# Nanobody side chains at a helical face of RelE

The surface covered by this nanobody was a mostly helical face of the addiction module toxin RelE from Cyclobacteriaceae, where hydrophobic side chains lay among acidic ones next to a strand. The structures were computed rather than measured, as was every verdict on whether a change strengthened, weakened or maintained binding.

Target sequence: MKVNVQLSKEAENDVLESFRWYESAKKGLGDEFLERLDFALNVIGENPVAYSFRYKKLVRAYPMNQFPFLILYIVKEGFVDVISIFHTSQNPKVWKKRI

Starting nanobody: QVQLVESGGGLVQPRGSLRLSCAASGFTFGLYPMSWYRQAPGKEREMVSTISMAGSTTNYSDSVKGRFTISRDNAKNTVYLHMNSLKPEDTAVYYCNAPNRDDIPWGQGTQVTVSS

Modelled complex:
């Protein structure tokens, strides 16, 4: 892995909320969500600048496979700061207030 | 406080077995892959094994593949290393850490000594 990818506190809470929701829908589905997230974070760390900006020239977006989420992140000096794990049906204000 | 506490090391004869544990606190353990590392005297710390956050993907260095098994229990915030068929070359202090985080302090480690 080339660049460290770190979840912000708010992004960690996003993941926990989504995990709990999927587990309540079907046991084991939360684990599938975490597996897809883990894959995505590794891909982002290999080439953080490969994905387009979603907000100004600051926030980039990675679309998760199999789950309707965007990983929203900022490339900082020496690491990637994931600011949100964003469900695509939600209002973008949810993550824009985190900037 | 972020803390990692390794345990389960000891003195063991060749071909013996040990189970190491690493208890994590102060961060959301289940959201990070975890690795075991080891450091023999006079050598650099080396990665031994890694496990994904959900536990479904594991990797091993060539020197331990087939003999060691990594596992985790996210409900207990613990990662394990089951070591079988131990050799004198496995003698080292063993540490856990999160390979994707550079801000987690190393624990004291746990000494594994395989007699010759």
């Amino acid at each position: 892995m080339k660049v460290n990818v770190q979840l912000s506190k708010e992004a960690e809470n996003d993941v926990l909320e989504s995990f709990r929701w999927y587990e309540s829908a079907k046991k084991g589905l939360g684990d599938e969500f975490l597996e897809r997230l883990d894959f995505a974070l590794n891909v982002i760390g290999e080439n953080p600048v490969a994905y387009s900006f979603r907000y100004k020239k600051l926030v980039r977006a990675y679309p998760m496979n199999q789950f309707p989420f965007l990983i929203l992140y900022i490339v900082k000096e020496g690491f990637v700061d994931v600011i949100s794990i964003f469900h695509t049906s939600q209002n973008p204000k949810v993550w824009k207030k985190r900037i | 406080q972020v803390q990692l506490v390794e345990s389960g090391g000891g003195l063991v004869q060749p071909r013996g077995s040990l189970r190491l544990s690493c208890a994590a606190s102060g961060f959301t353990f289940g959201l990070y892959p975890m690795s075991w590392y080891r450091q023999a005297p006079g050598k650099e710390r080396e990665m031994v094994s890694t496990i994904s956050m959900a536990g479904s993907t594991t990797n091993y260095s060539d020197s331990v593949k087939g003999r060691f098994t990594i596992s985790r229990d996210n409900a207990k915030n613990t990662v394990y290393l089951h070591m079988n068929s131990l050799k004198p070359e496995d003698t080292a202090v063993y540490y856990c850490n999160a390979p994707n985080r550079d801000d987690i302090p190393w624990g004291q480690g746990t000494q594994v000594t395989v007699s010759s």

Numbering is sequential along each chain, with no antibody scheme. At the start, binder L31 in CDR1 sat against target L7, E12 and V15. Binder T28 and Y32 hydrogen-bonded to target E12, and T28 also touched target L16. In CDR2, M53 lay on target L34 and D38, and S56 hydrogen-bonded to target E35.

All replacements were in the binder, and each round was compared with the parent, the best design up to that point.

## Round 1

G30R with Y32I, both in CDR1, ranked about level with the parent, which was kept. Where glycine had no steady contact, arginine reached target F19 and L34 and formed a salt bridge with target D31. CDR2 also gained contacts. However, I32 lost tyrosine's hydrogen bond to target E12, and binder L31 left target L7, so gains and losses may have cancelled.

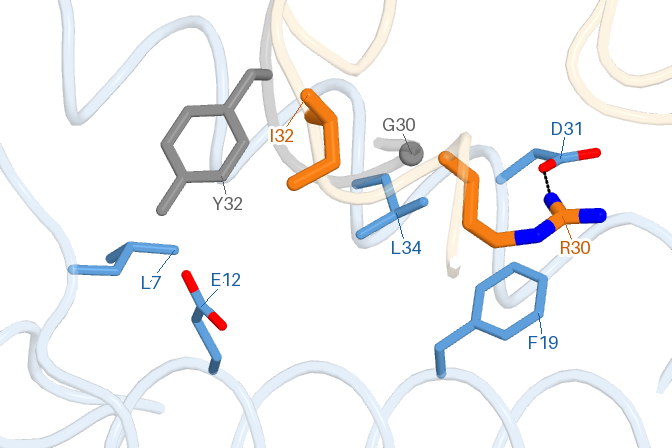
G30R and Y32I near target L7, E12, F19, D31 and L34, with old side chains gray, new ones orange and target residues blue. Here and below, any dashes link polar atoms that lie close in one sampled model; the description keeps to bonds found in a majority of the models.

## Round 2

L31F in CDR1 plus S56T in CDR2 ranked worse. No reliable pose emerged to show what became of leucine's packing on target L7, E12 and V15 or serine's hydrogen bond to target E35. Both replacements added bulk at existing contacts, and either could have been responsible.

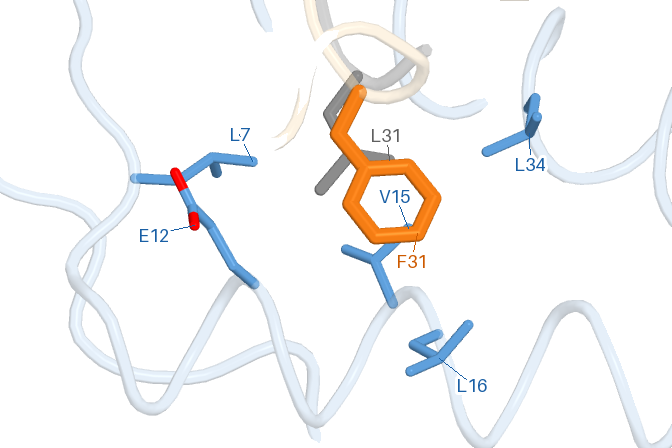
L31F beside target L7, E12, V15, L16 and L34.

## Round 3

Pairing M53V in CDR2 with N100L in CDR3 gave a far worse ranking, and the binder could not be placed with confidence. Methionine had rested on target L34 and D38, which a short, branched valine might struggle to reach. Asparagine had only grazed target N4, V5 and Q6.

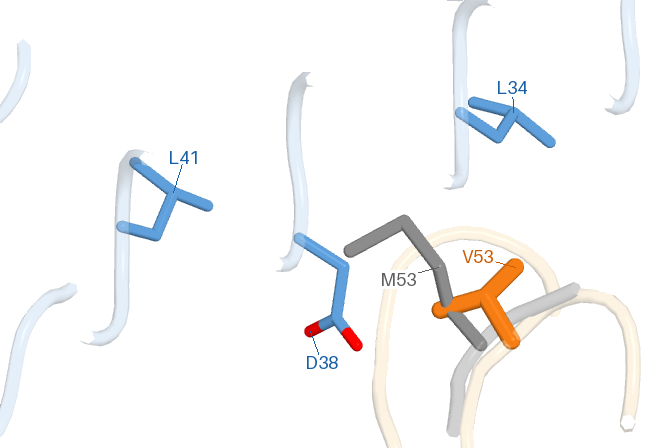
M53V laid onto the parent's pose, near target L34, D38 and L41.

## Round 4

Y32F with the CDR3 replacement R101D also ranked far worse, without a dependable pose. Phenylalanine lacked the hydroxyl available for tyrosine's hydrogen bond to target E12. Aspartate put a negative charge where arginine had brushed that same glutamate and target Q6, so repulsion may have contributed.

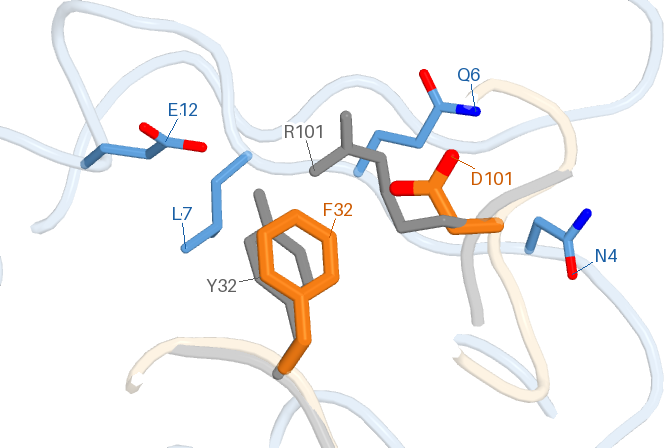
Y32F and R101D laid onto the parent's pose, near target N4, Q6, L7 and E12.

## Round 5

The variant carrying A54M in CDR2 and P99H in CDR3 ranked worse. Alanine had lain at the edge of target D31, L34 and E35, and proline had hardly reached target N4. Both new side chains were larger, but the uncertain pose left the cause open.

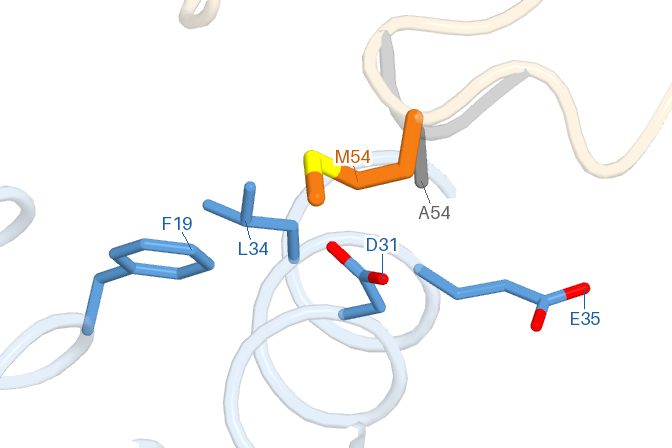
A54M laid onto the parent's pose, near target F19, D31, L34 and E35.

## Round 6

P99Q alone ranked far better and became the parent. Glutamine made no steady target contact, whereas proline had skimmed target N4, but neighbouring binder N100 now packed against target V5. Removing proline's backbone constraint may have let CDR3 settle against the target's strand.

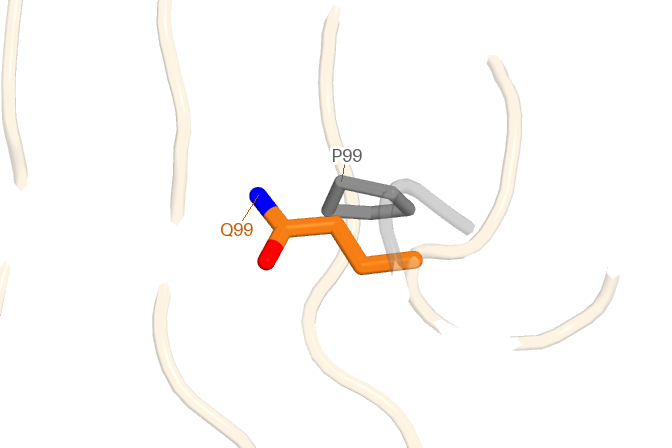
P99Q, with no target residue close enough to be drawn.

## Round 7

Y32I together with S52A in CDR2 ranked far worse and yielded no trustworthy pose. Tyrosine had both touched and hydrogen-bonded to target E12, while serine had only grazed target D38. Y32I had been tolerated in round 1 with a different partner and parent, so it could not simply take the blame.

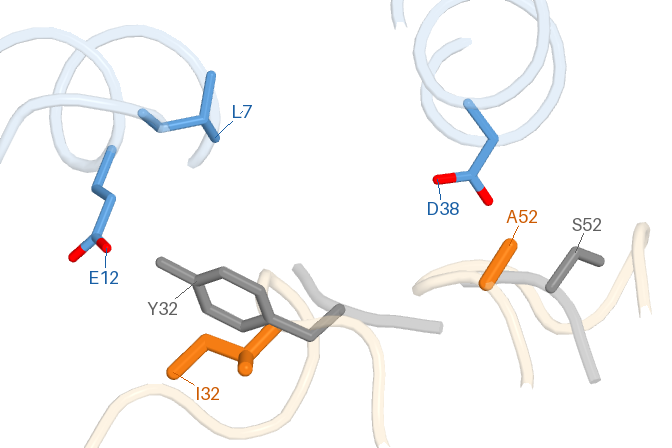
Y32I and S52A near target L7, E12 and D38.

## Round 8

With P33L in CDR1 and M53Q, the design ranked far worse and its placement was uncertain. Proline had been marginally in touch with target D38. Methionine had packed on that aspartate and hydrogen-bonded to it through the backbone. Glutamine could still offer the backbone bond, but its polar tip may have suited the site less well.

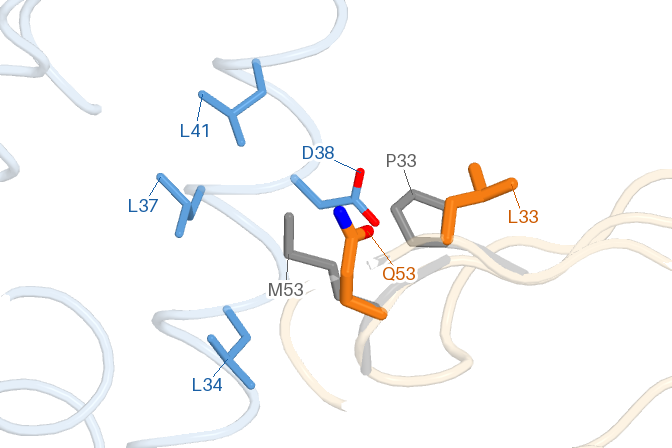
M53Q and P33L laid onto the parent's pose, near target L34, L37, D38 and L41.

## Round 9

S52H plus N100H ranked far worse, again with no reliable pose. Serine had made little contact with target D38, but asparagine had packed on target V5 and hydrogen-bonded to its backbone. A histidine ring might not reproduce that geometry, though the two replacements were not separated.

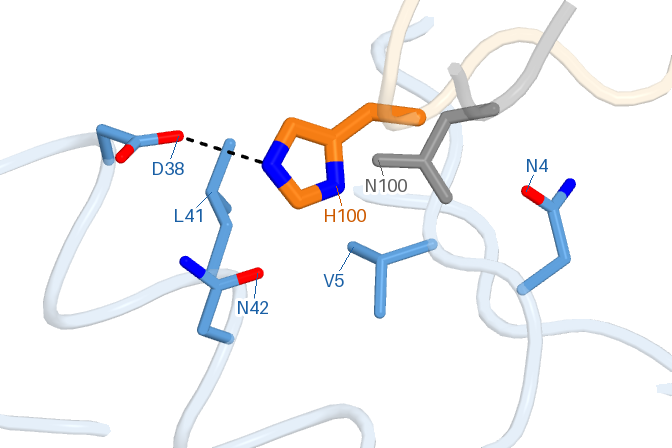
N100H with target N4, V5, D38, L41 and N42.

## Round 10

On its own, L31F ranked far worse. Leucine had nestled among target L7, E12, V15 and L16, and the phenylalanine variant could not be placed confidently. This suggested a site too closely fitted for a rigid aromatic ring.

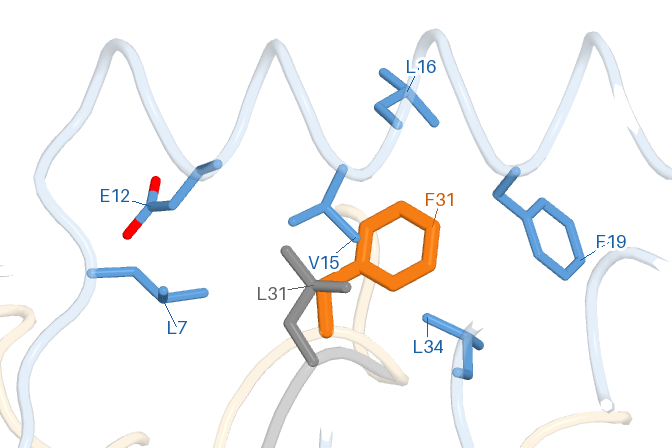
L31F among target L7, E12, V15, L16, F19 and L34.

## Round 11

Combining L31I and Y32H produced a worse ranking. Isoleucine kept target E12 and V15 but lost L7 and L16, perhaps because it branches closer to the backbone. Histidine preserved tyrosine's contacts with target E12. New interactions, including a salt bridge from binder R101 to target E12, came alongside the loss of binder T28's hydrogen bond and N100's packing.

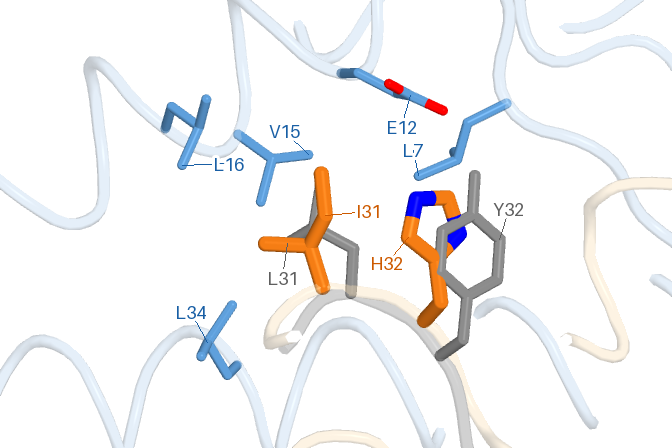
L31I and Y32H near target L7, E12, V15, L16 and L34.

## Round 12

S52R by itself ranked worse. Arginine packed against target D38 and formed a salt bridge with it, where serine had scarcely made contact. The contacts did not explain the decline, although desolvating charges and immobilising a long side chain can offset an ion pair.

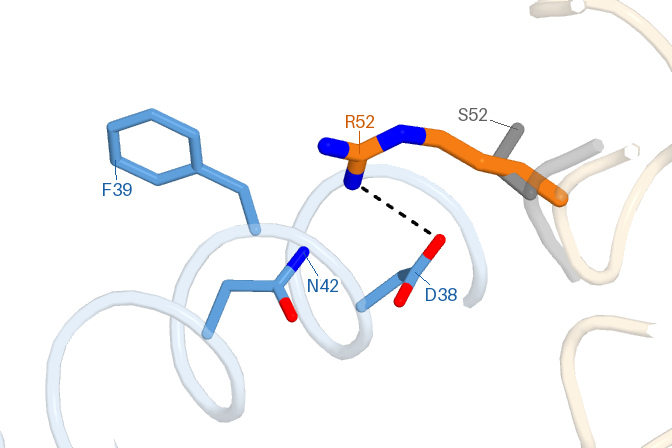
S52R beside target D38, F39 and N42.

## Round 13

A54N and N100T together ranked far worse, leaving no credible pose. Alanine had only skirted target D31, L34 and E35. Threonine, shorter than asparagine and lacking its amide, may have missed the backbone hydrogen bond to target V5, but A54N could also have mattered.

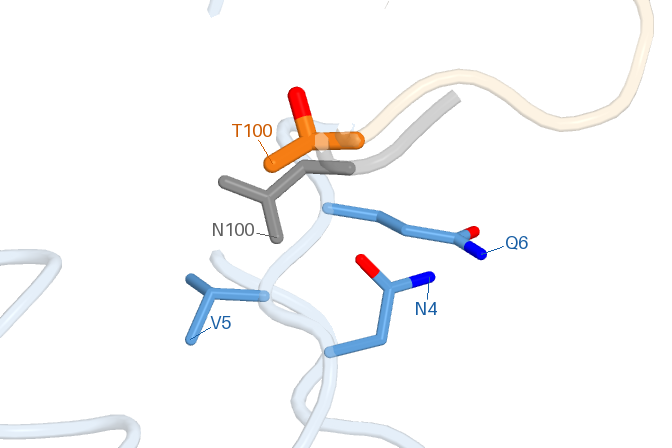
N100T near target N4, V5 and Q6.

## Round 14

G30I combined with S52R ranked better, and both were carried forward. Glycine had just brushed target L34, whereas isoleucine packed across target L16, F19 and L34. Arginine again paired with target D38.

The pose shifted: binder A54 met target L34, and framework N74 touched target F19 and hydrogen-bonded to target D31. Binder T28 and L31 left target L16, and M53 lost its backbone bond. Since S52R alone had ranked worse, covering the hydrophobic patch probably drove the gain, possibly in concert with the arginine.

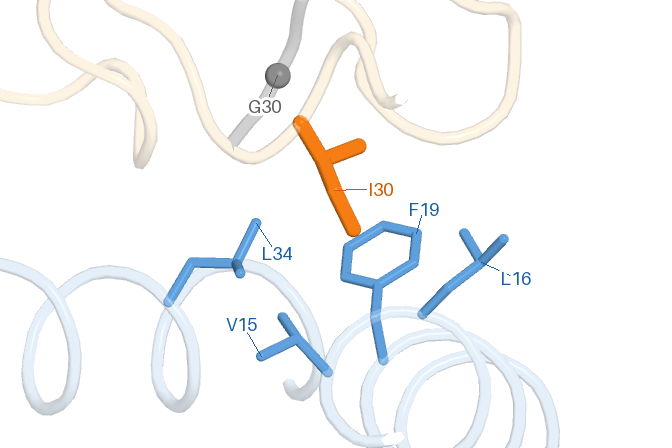
G30I against target V15, L16, F19 and L34.

## Round 15

I30V with M53K ranked far worse. The smaller valine held on to target F19 and L34 but no longer reached L16. Lysine gained a salt bridge to target D38 while giving up methionine's contact with target L37. Each replacement thus shed hydrophobic packing, and either loss could have outweighed the new charge pair.

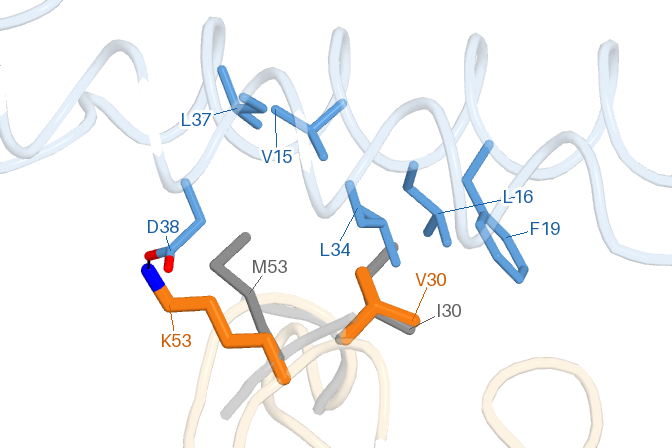
I30V and M53K near target V15, L16, F19, L34, L37 and D38.

## Round 16

A54S left the ranking essentially unchanged and was not adopted. Serine lay against target L34 and E35 just as alanine had, and its small hydroxyl added no evident interaction.

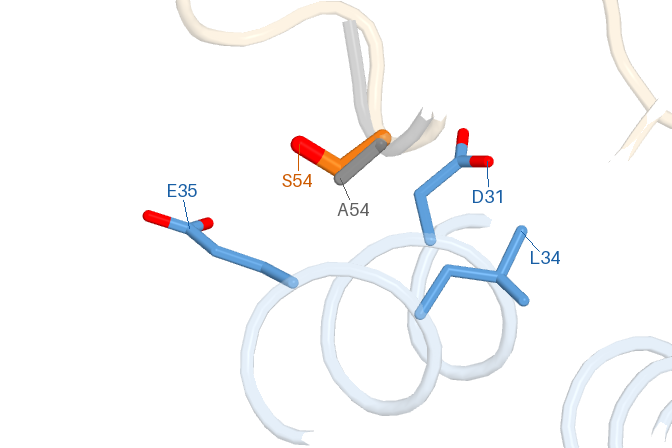
A54S beside target D31, L34 and E35.

## Round 17

The single replacement I30M ranked far worse. Methionine touched the same target residues as isoleucine, L16, F19 and L34, so contacts alone did not account for the drop. The stiffer, branched isoleucine may have fitted the patch more closely.

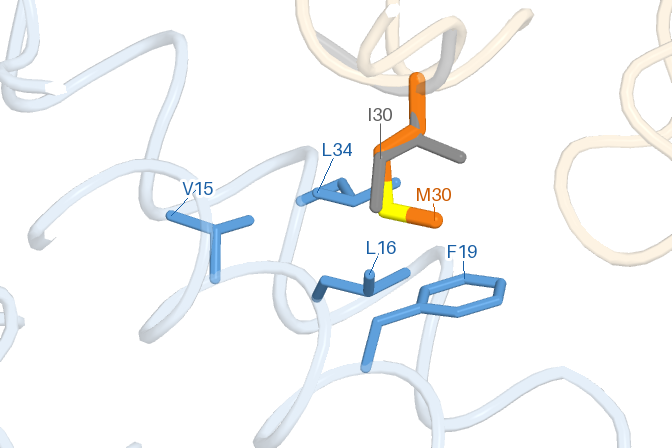
I30M against target V15, L16, F19 and L34.

## Round 18

R52N plus M53H ranked far worse. Asparagine lost arginine's salt bridge to target D38 and only grazed target E35. Histidine stayed on target D38 and hydrogen-bonded to the backbone of target L34, but lost methionine's contact with target L37. Either loss might have been decisive.

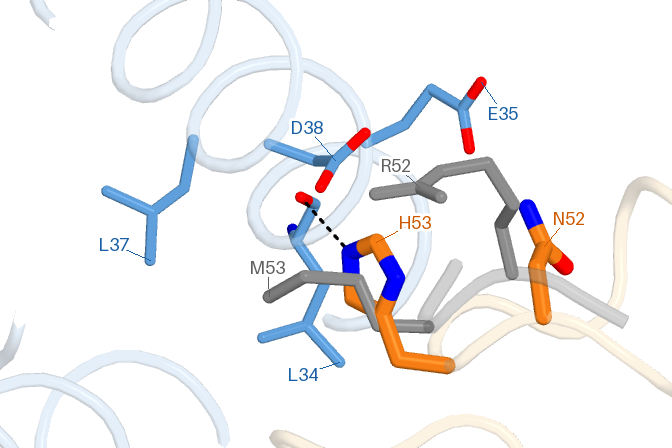
M53H and R52N near target L34, E35, L37 and D38.

## Round 19

P33K with A54S ranked better and became the parent. Neither proline nor lysine made steady target contact, serine retained alanine's packing on target L34 and E35, and binder M53 regained target L34. Because A54S alone had been neutral, P33K appeared to make the difference, perhaps through loop geometry or general attraction to the acidic surface.

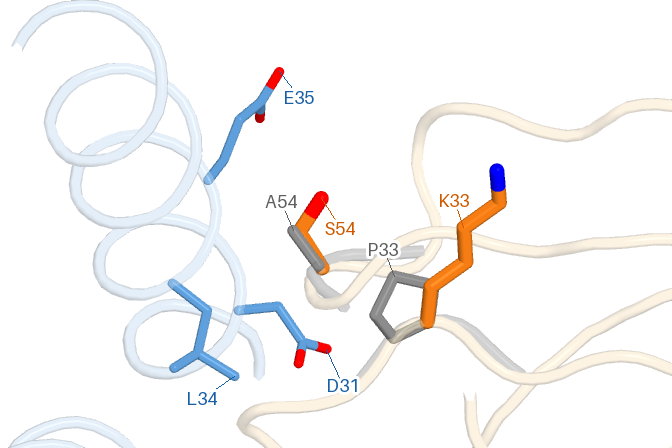
A54S and P33K with target D31, L34 and E35.

## What this target wants from a binder

The best design carried G30I, P33K, S52R, A54S and P99Q. It ranked far better than the start, with a confidently predicted interface.

Final nanobody: QVQLVESGGGLVQPRGSLRLSCAASGFTFILYKMSWYRQAPGKEREMVSTIRMSGSTTNYSDSVKGRFTISRDNAKNTVYLHMNSLKPEDTAVYYCNAQNRDDIPWGQGTQVTVSS

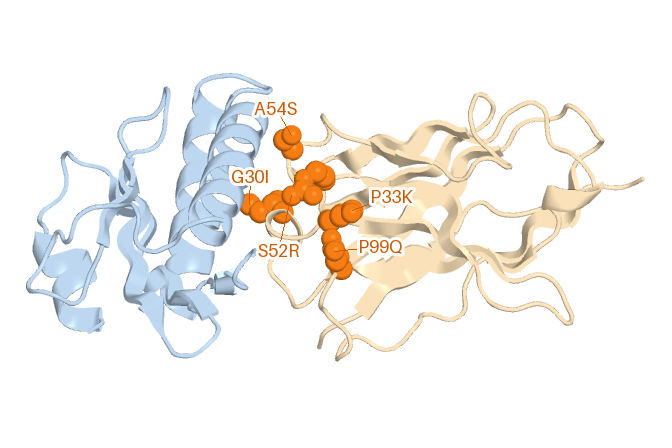
The whole final complex, target pale blue and binder pale orange, with side chains that differ from the start as orange spheres.

The predictions favored closely fitted hydrophobic side chains: binder I30 on target L16, F19 and L34, binder L31 on target L7, E12 and V15, and binder M53 on target L34, L37 and D38. Position 53 was only ever changed in pairs, so methionine's case was less direct.

Around these, the favored design offered polar partners to the target's acids: binder T28 to E12, N74 to D31, S56 to E35 and R52 to D38. Small alanine or serine suited binder position 54. Glutamine at 99 and lysine at 33 were preferred to proline despite making no steady contact.

The predictions argued against phenylalanine at binder position 31, methionine at 30 and, more tentatively, replacing N100. They also discouraged trading hydrophobic packing for polar contacts, or expecting a salt bridge alone to improve binding.